# Shaping a minibinder against RNA 2',3'-cyclic phosphodiesterase

The surface this binder covers is built from several strands of the target, the loops around them and a helical stretch near its N-terminus, and it mixes nonpolar side chains with many basic ones. The target is an RNA 2',3'-cyclic phosphodiesterase from a gammaproteobacterium, and the binder is a 63-residue miniprotein with three strands and a long helix.

Target sequence: MAGTVTEFLLEPVLTDDSQTDAIKKRRLFFALWPSEKQRQIIDSAIEPCKASLAGKWISRDNLHVTLVFIGGFPEKDIPALQAAAANIRSPAIRLRFERIDFWARPKIMCLQADFFPSQLIELVRSLEKAATRFGFQPEKRSYQPHMTIARRARFFESIRLAQPVELQWSDFHLIESVSTPAGVQYKPLKQ

Starting binder: MIELLRIRARNGVMWVLRDGGRIYFLDANGRVLDVLDADVSEELIYEYLEALEEMIREAEEER

Backbone model:
Amino acid sequence: MAGTVTEFLLEPVLTDDSQTDAIKKRRLFFALWPSEKQRQIIDSAIEPCKASLAGKWISRDNLHVTLVFIGGFPEKDIPALQAAAANIRSPAIRLRFERIDFWARPKIMCLQADFFPSQLIELVRSLEKAATRFGFQPEKRSYQPHMTIARRARFFESIRLAQPVELQWSDFHLIESVSTPAGVQYKPLKQ
Amino acid sequence: MIELLRIRARNGVMWVLRDGGRIYFLDANGRVLDVLDADVSEELIYEYLEALEEMIREAEEER
């Protein structure tokens, strides 16, 4: 139901991002995390396209493929979440990225894999299940593996990469999103 | 249905309004900073919030 923006919108409303009084939360997600060599491969594939595209490029150190977005998560429960995830075995996951797409709704540029193994979906589902013990609600949308490379992007027609990016992982990581004076940094949490 | 969310960013408070098929991002004064299609995942909403956080930081550094 669409409504008009009114003075009512200036009243505070509790949000998922508002910390309740005593509980400290950290922003978390599970991801496939590129190695330094893989980041160099990604950078080399994207670089020729940058001059023709408009957006805020993601720091190379923040490149990733999200498996499960968790969001704000109680700090006290992180060890239990890590223990639950440690029981999940990651198979070898191979993804091939052949183009840069513009996703109009979130206004991002991303590398998108058109084909991906069923084992990736099984891994995502296993991680979602592990998180539900802590009140996590799985996303209803179908999982689409992608790598965000720029934000606040302007429209462009999809660009096929001259050199497709083929990456493989056999591990996943629990990642924290940390706001710093230098910007948002993604940091893998130690097992 | 109209939902109003308050997001405390590092450099200030932002408001997030979900109004029908759109999500509005407002500064503390109620000025619209940007609008997204409401049919996006929670992950992508947070990615956009992180981008707005960086934009606010960059504007402060230019002062």
């Amino acid at each position: 139901m669409a409504g008009t923006v009114t003075e009512f919108l200036l009243e505070p409303v509790l949000t998922d991002d508002s910390q309740t009084d005593a509980i400290k939360k950290r922003r978390l997600f599970f991801a496939l995390w590129p190695s330094e060599k893989q980041r160099q491969i990604i950078d080399s594939a994207i670089e020729p396209c940058k001059a023709s595209l408009a957006g805020k490029w993601i720091s190379r150190d923040n490149l990733h493929v999200t498996l499960v977005f968790i969001g704000g998560f109680p700090e006290k429960d992180i060890p239990a979440l890590q223990a639950a995830a440690a029981n999940i075995r990651s198979p070898a996951i191979r993804l091939r990225f052949e183009r840069i797409d513009f996703w109009a709704r979130p206004k991002i540029m991303c590398l998108q894999a058109d084909f991906f193994p069923s084992q990736l979906i099984e891994l995502v589902r296993s991680l979602e299940k592990a998180a539900t013990r802590f009140g996590f609600q799985p996303e209803k949308r179908s999982y689409q593996p992608h790598m965000t490379i720029a934000r606040r992007a302007r429209f462009f027609e999809s660009i096929r990469l001259a050199q497709p990016v083929e990456l493989q992982w056999s591990d996943f990581h629990l990642i924290e999103s940390v706001s710093t004076p230098a910007g948002v940094q993604y940091k893998p949490l130690k097992q | 249905m109209i939902e109003l969310l308050r997001i405390r960013a590092r450099n200030g408070v932002m408001w997030v309004l979900r109004d029908g098929g759109r999500i509005y991002f407002l500064d503390a004064n109620g000025r619209v900073l940007d609008v997204l299609d409401a049919d996006v995942s929670e992950e992508l909403i947070y990615e956009y919030l992180e981008a707005l956080e960086e934009m606010i930081r960059e504007a402060e550094e230019e002062r």

Every structure and outcome here comes from comparing computed models, and none is measured. Each variant is made from the running best and judged against it. Substitutions always belong to the binder.

## The binder's strands and loops

What does R10Y do? R10 sits in a binder loop, and its contacts are unknown because the starting design has no reliably modelled position on the target.

The substitution is predicted to be advantageous and gives the new running best. Y10 holds no consistent contact with the target, so the contacts do not explain the gain.

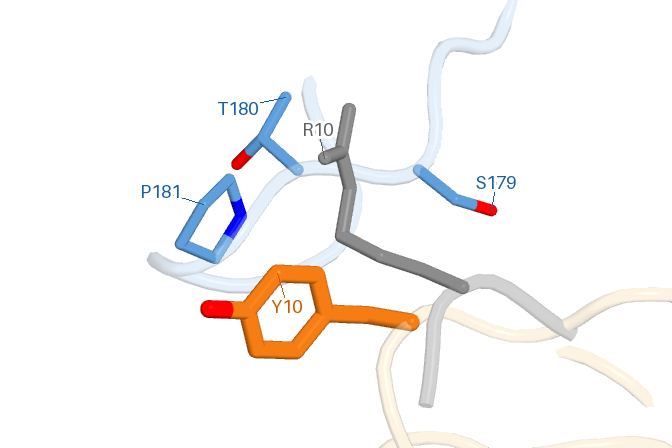
R10Y near target S179, T180 and P181, with the old side chain in gray, the new one in orange and target residues in blue. Each close-up shows one of several predicted models, with close polar atoms joined by dashes; some don't hold up in repeat predictions, and the text doesn't count them.

How does L5F + D37Q + Y46E fare? In the binder, L5 on the first strand has no lasting contact, loop residue D37 forms a salt bridge with target R105, and helix residue Y46 lies against target R27 and F69.

This variant is computed to be unfavorable and is dropped. It no longer settles into a dependable binding position. Replacing an aromatic ring with a carboxylate could remove useful packing, but the three effects cannot be separated.

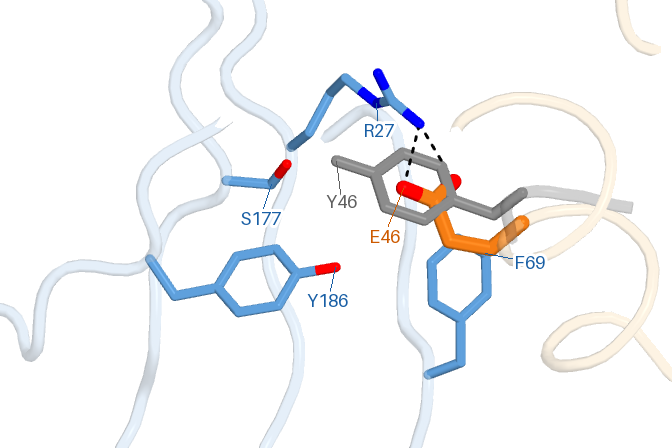
Y46E with target R27, F69, S177 and Y186.

What follows from D39S? Binder loop residue D39 holds target R141 through a salt bridge and a backbone hydrogen bond.

The variant is expected to be a weaker binder, and D39 stays. The modelled placement becomes uncertain. Serine is short and uncharged, so the lost charge pair with the arginine is the likely cause.

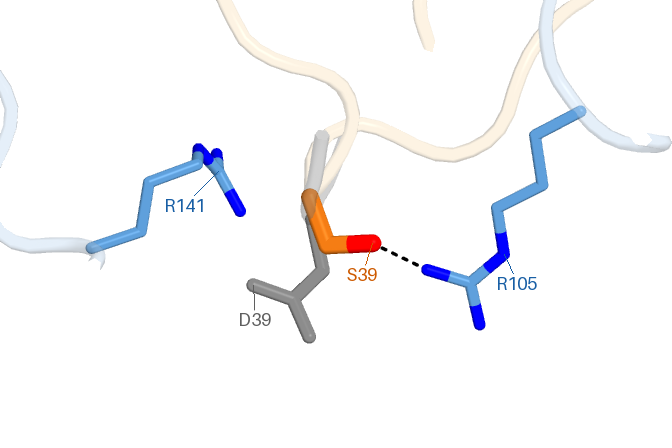
D39S with target R105 and R141.

What happens with I7F? I7, on the binder's first strand, makes no regular contact with the target.

The variant is predicted to bind far more tightly and becomes the running best. F7 rests against target R27, and its binder neighbor R8 gains a backbone hydrogen bond to the same residue. An aromatic face suits an arginine side chain, and this packing probably helps fix the strand in place.

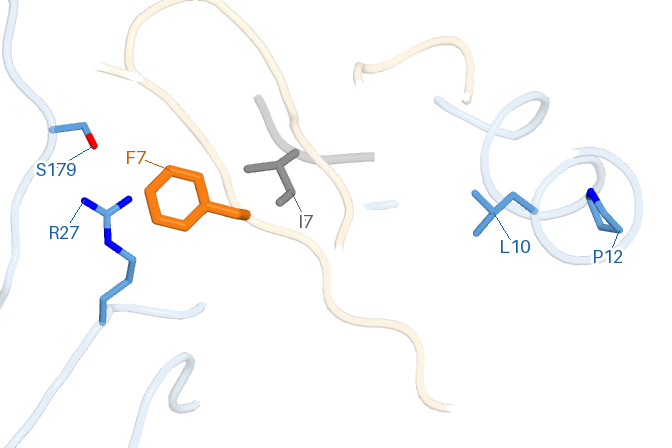
I7F with target L10, P12, R27 and S179.

What is the effect of I2Y + R8N + E47Y? Binder I2 grazes target L9, and binder R8 has its backbone bond to target R27. E47, on the binder's helix, packs and hydrogen-bonds with target T148 and forms a salt bridge with target R151.

The set is predicted to be tolerated, with no real gain, and is not kept. Y2 has no stable contact, N8 retains the backbone bond, and Y47 trades the glutamate's contacts for packing on target I108. Binder Y10 reaches target S179, while binder A51 leaves target R151. These gains and losses may cancel.

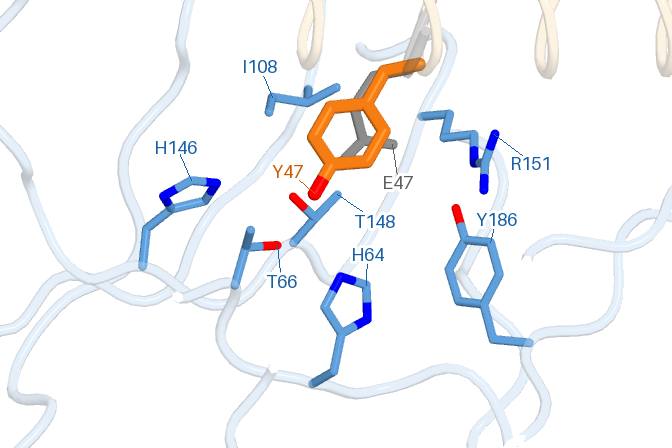
E47Y with target H64, T66, I108, H146, T148, R151 and Y186.

Does N11F + D19E make a difference? Neither N11, in a binder loop, nor D19, on its second strand, consistently touches the target.

The pair is computed to be unfavorable and is set aside. Neither new side chain finds a partner, and binder R57 gains packing on target P181. Nothing in these contacts accounts for the decline.

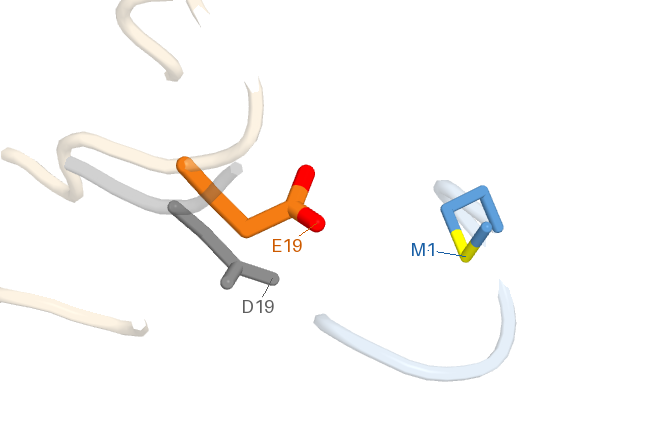
D19E with target M1.

## The approach to the helix and the neighboring strands

What comes of D37P? In the current running best, binder D37 only brushes target R105.

Proline is predicted to be damaging here, so D37 remains. P37 packs on target R105, and binder S41 and E42 gain contacts with target R141 and E139, respectively. However, binder D39 loses its salt bridge to target R141. The rigid proline may reshape the loop at the expense of that pair.

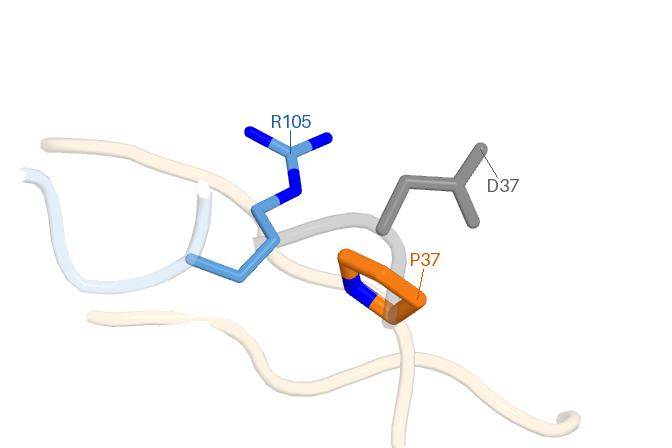
D37P with target R105.

Where does E42Q + A51D lead? Both sit on the binder's helix, E42 against target F69 and A51 against target R151 and R152.

Predicted binding is essentially unchanged, and the running best stands. Q42 keeps its packing and adds a backbone hydrogen bond to target E139, while D51 adds a salt bridge to target R152. The binder also shifts, gaining contacts with target R141 and P181 but losing others with target V13, W103 and T148. The losses plausibly offset the new bonds.

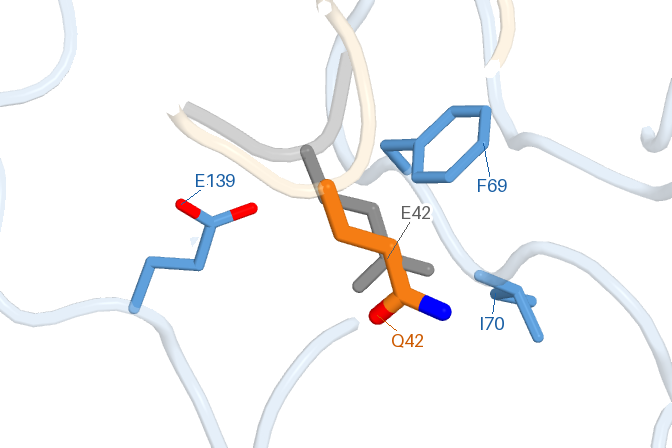
E42Q with target F69, I70 and E139.

How does the binder respond to A9R + L17P? Its first-strand A9 lightly touches target S179, and its second-strand L17 has no persistent contact.

The variant is expected to be a much weaker binder and is discarded. No reliable binding position emerges. Proline lacks the backbone NH used in strand pairing, and arginine needs far more room than alanine, so either could be responsible.

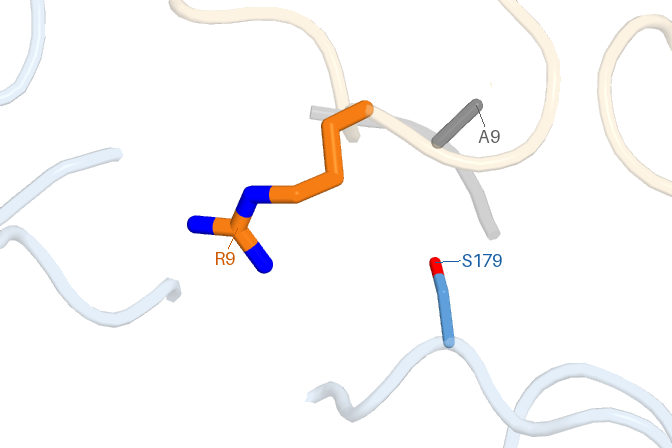
A9R, laid onto the earlier design's pose, with target S179.

What does D19E do alone? Binder D19 still has no regular partner on the target.

It is predicted to be tolerated but brings no advantage, so it is not adopted. E19 grazes target L9, binder Y10 gains packing on target S179, and binder D39 loses its backbone bond to target R141. The earlier decline with N11F + D19E therefore seems to involve N11F, alone or in that combination.

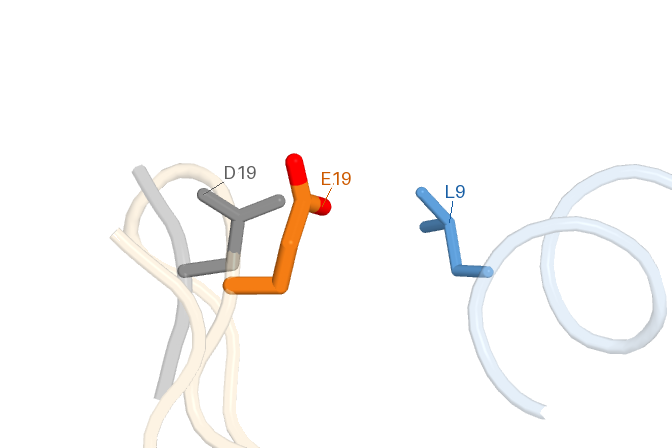
D19E with target L9.

What results from Y24W + G30H + E43T? In the binder, third-strand Y24 has no lasting contact, loop residue G30 skims target T6 and L10, and helix residue E43 packs on target T66 and F69 and hydrogen-bonds to T66.

The combination is computed to be strongly unfavorable and is left behind. W24 and H30 reach target A2 and L14, but T43 keeps only the packing on target T66. Despite new hydrogen bonds to target E139 and H146, binder E42 leaves target F69, binder W15 leaves target V13, and binder E47 loses its salt bridge. Threonine's shorter reach or the loss of a flexible glycine may contribute, though neither is isolated.

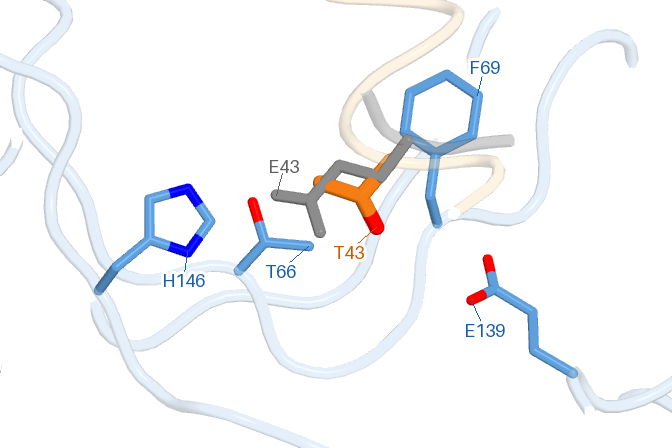
E43T with target T66, F69, E139 and H146.

How does D37N compare? The binder's aspartate has just its marginal contact with target R105.

Asparagine is computed to be neutral, and the running best is retained. N37 has no firm contact, and binder Y10 gains packing on target S179. The charge at position 37 appears dispensable here, which suggests that proline's drawback is its shape.

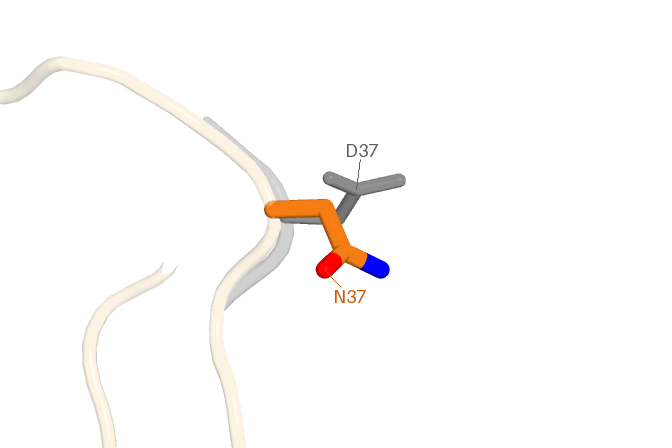
D37N, with no target residue close enough to be drawn.

What does N11F + V32L + E42Q bring? Binder loop residues N11 and V32 have no consistent contacts, and binder E42 lies against target F69.

This variant is predicted to bind more tightly, and all three substitutions enter the running best. F11 finds no partner, L32 brushes target A2, and Q42 adds the backbone bond to target E139 while staying on F69. Removing a negative charge near that glutamate could help. Yet N11F and E42Q each appear in earlier variants that bring no gain, so no single substitution can take the credit.

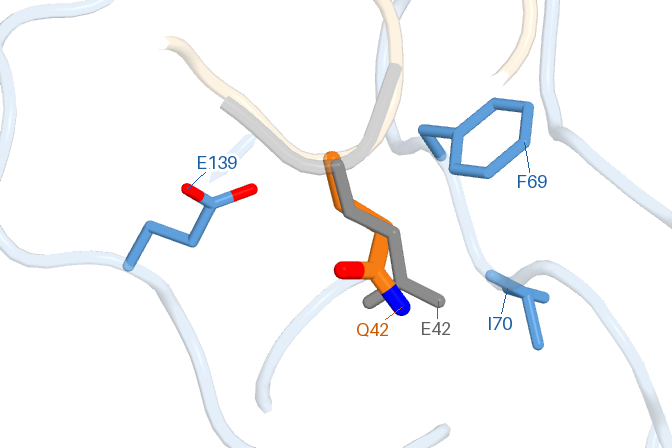
E42Q with target F69, I70 and E139.

What changes with R18Q + L26V? R18, on the binder's second strand, lies near the like charge of target R141, and L26, on its third, packs on target L10.

The pair is predicted to make little difference and is not carried forward. Neither new residue holds a contact. Binder E54 gains packing on target R152, but binder A38 and V40 leave target R105, and binder E43 loses its bond to target T66. Relief from repulsion may be balanced by the lost contacts.

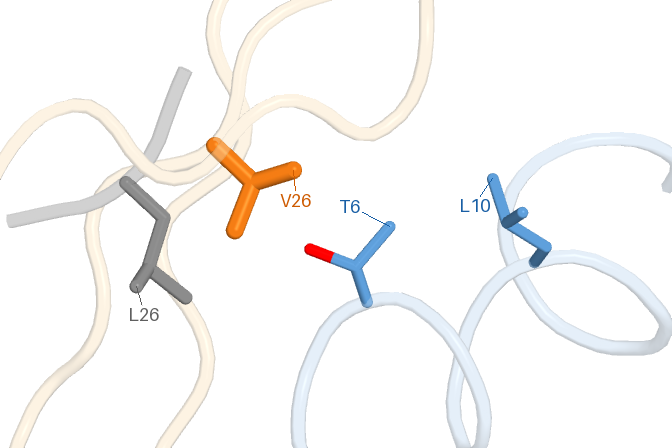
L26V with target T6 and L10.

## The long helix and the flanking sheet

What is the outcome of Y46F + A51S? Binder Y46 packs on target R27, F69 and G71, and binder A51 on target R151 and R152.

The variant is predicted to bind more weakly, so both original residues stay. F46 loses target G71, and S51 loses target R152. Binder E47 gives up its salt bridge to target R151, although binder Q42 gains packing on target E139. Removing one hydroxyl and adding another may loosen the helix's fit, but their shares are unknown.

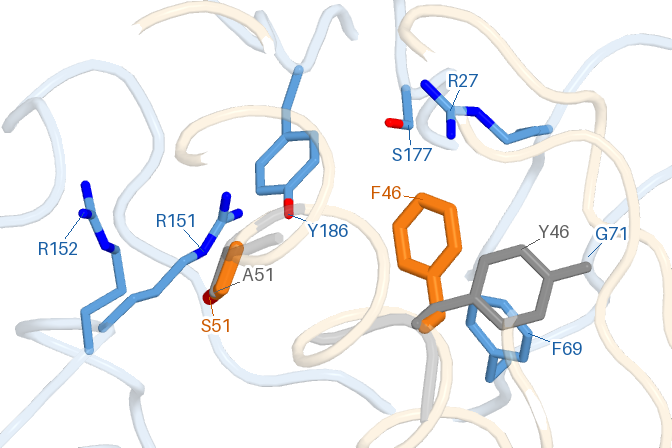
Y46F and A51S with target R27, F69, G71, R151, R152, S177 and Y186.

How does R8E + E47M turn out? Binder R8 now has a salt bridge to target D21 as well as its backbone bond to target R27. Binder E47 packs and hydrogen-bonds with target T148 and pairs with target R151.

Together they are computed to be favorable, giving a new running best. Both old salt bridges go, but E8 keeps the backbone bond, M47 packs on target T148, and binder E54 takes over the pairing with target R151. Methionine may suit a partly buried site, and an acid at position 8 may suit the basic surface. Either could drive the gain.

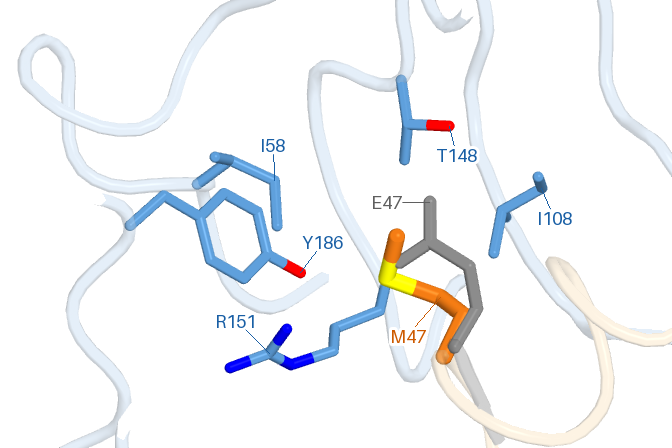
E47M with target I58, I108, T148, R151 and Y186.

What does L26Y do to the interface? Binder L26 now rests on target T6 and L10.

Tyrosine is predicted to be tolerated without improving matters, and leucine is kept. Y26 preserves both packing contacts and adds a hydrogen bond to target T6, while binder A51 loses its packing on target R151. An added hydrogen bond may gain little when it merely replaces one to water.

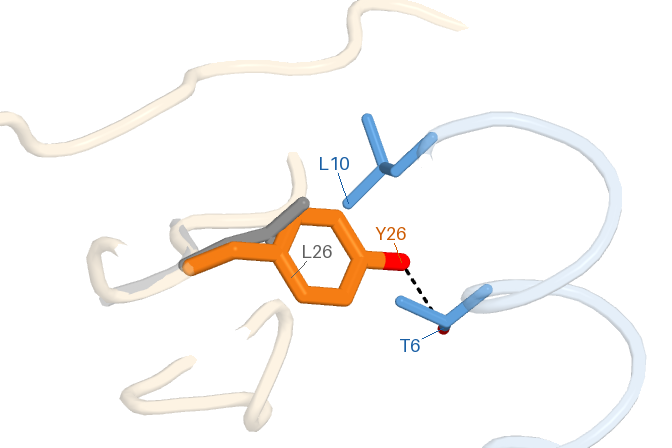
L26Y with target T6 and L10.

What is the effect of E62R? E62 lies at the far end of the binder's helix, with no stable target contact.

The charge reversal is computed to be neutral and is not adopted. R62 likewise has no partner, so this position probably lies outside the interface.

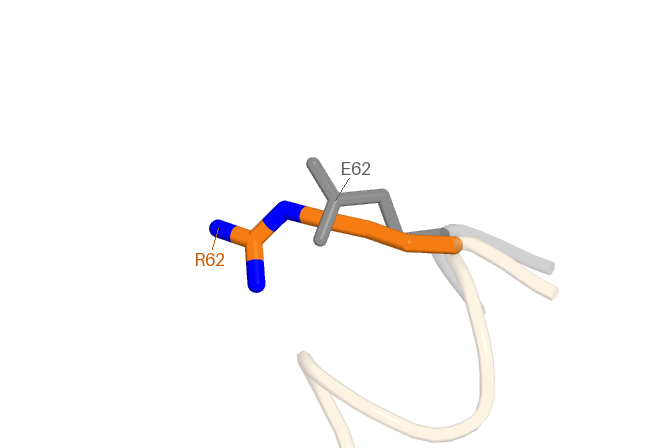
E62R, with no target residue close enough to be drawn.

## What this target wants from a binder

The best design overall carries I7F + R8E + R10Y + N11F + V32L + E42Q + E47M. It has a confidently modelled interface and is expected to be a far stronger binder than the start.

Final binder: MIELLRFEAYFGVMWVLRDGGRIYFLDANGRLLDVLDADVSQELIYMYLEALEEMIREAEEER

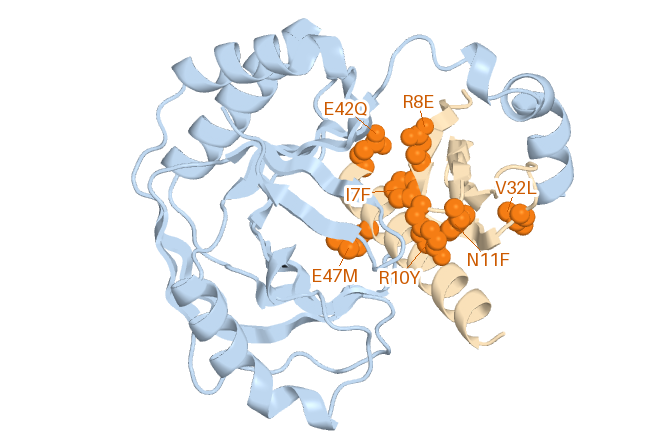
The whole final complex, with the target in pale blue, the binder in pale orange and the side chains that differ from the start as orange spheres.

The predictions favor aromatic side chains on and just after the binder's first strand. F7 against target R27 gives the largest gain from one substitution, and Y10 ends up on target S179, T180 and P181. Position 8 bonds to target R27 through its backbone whether it is arginine, asparagine or glutamate. Nonpolar binder residues W15, L17, L26 and L32 cover the target's N-terminal helical stretch.

Along the binder's helix, the favored design places Q42, E43 and Y46 around target F69, with E43 also bonding to target T66. It has M47 against target T148 and a small A51 against target R151 and R152. These choices are supported by combined substitutions rather than isolated ones.

Acidic binder residues meet the target's basic ones. D39 pairs with target R141, the salt bridge with the most direct support. In the final model, binder E50, E54 and E58 engage target R151, R152 and K56, though none of the three is varied.

The predictions argue against serine at binder position 39 and proline at 37. More tentatively, they argue against proline within a strand, bulky residues at 9 or 30, a shorter side chain at 43 and replacing Y46. They favor keeping the strand and helix seated together, since a new contact often comes with a loss elsewhere.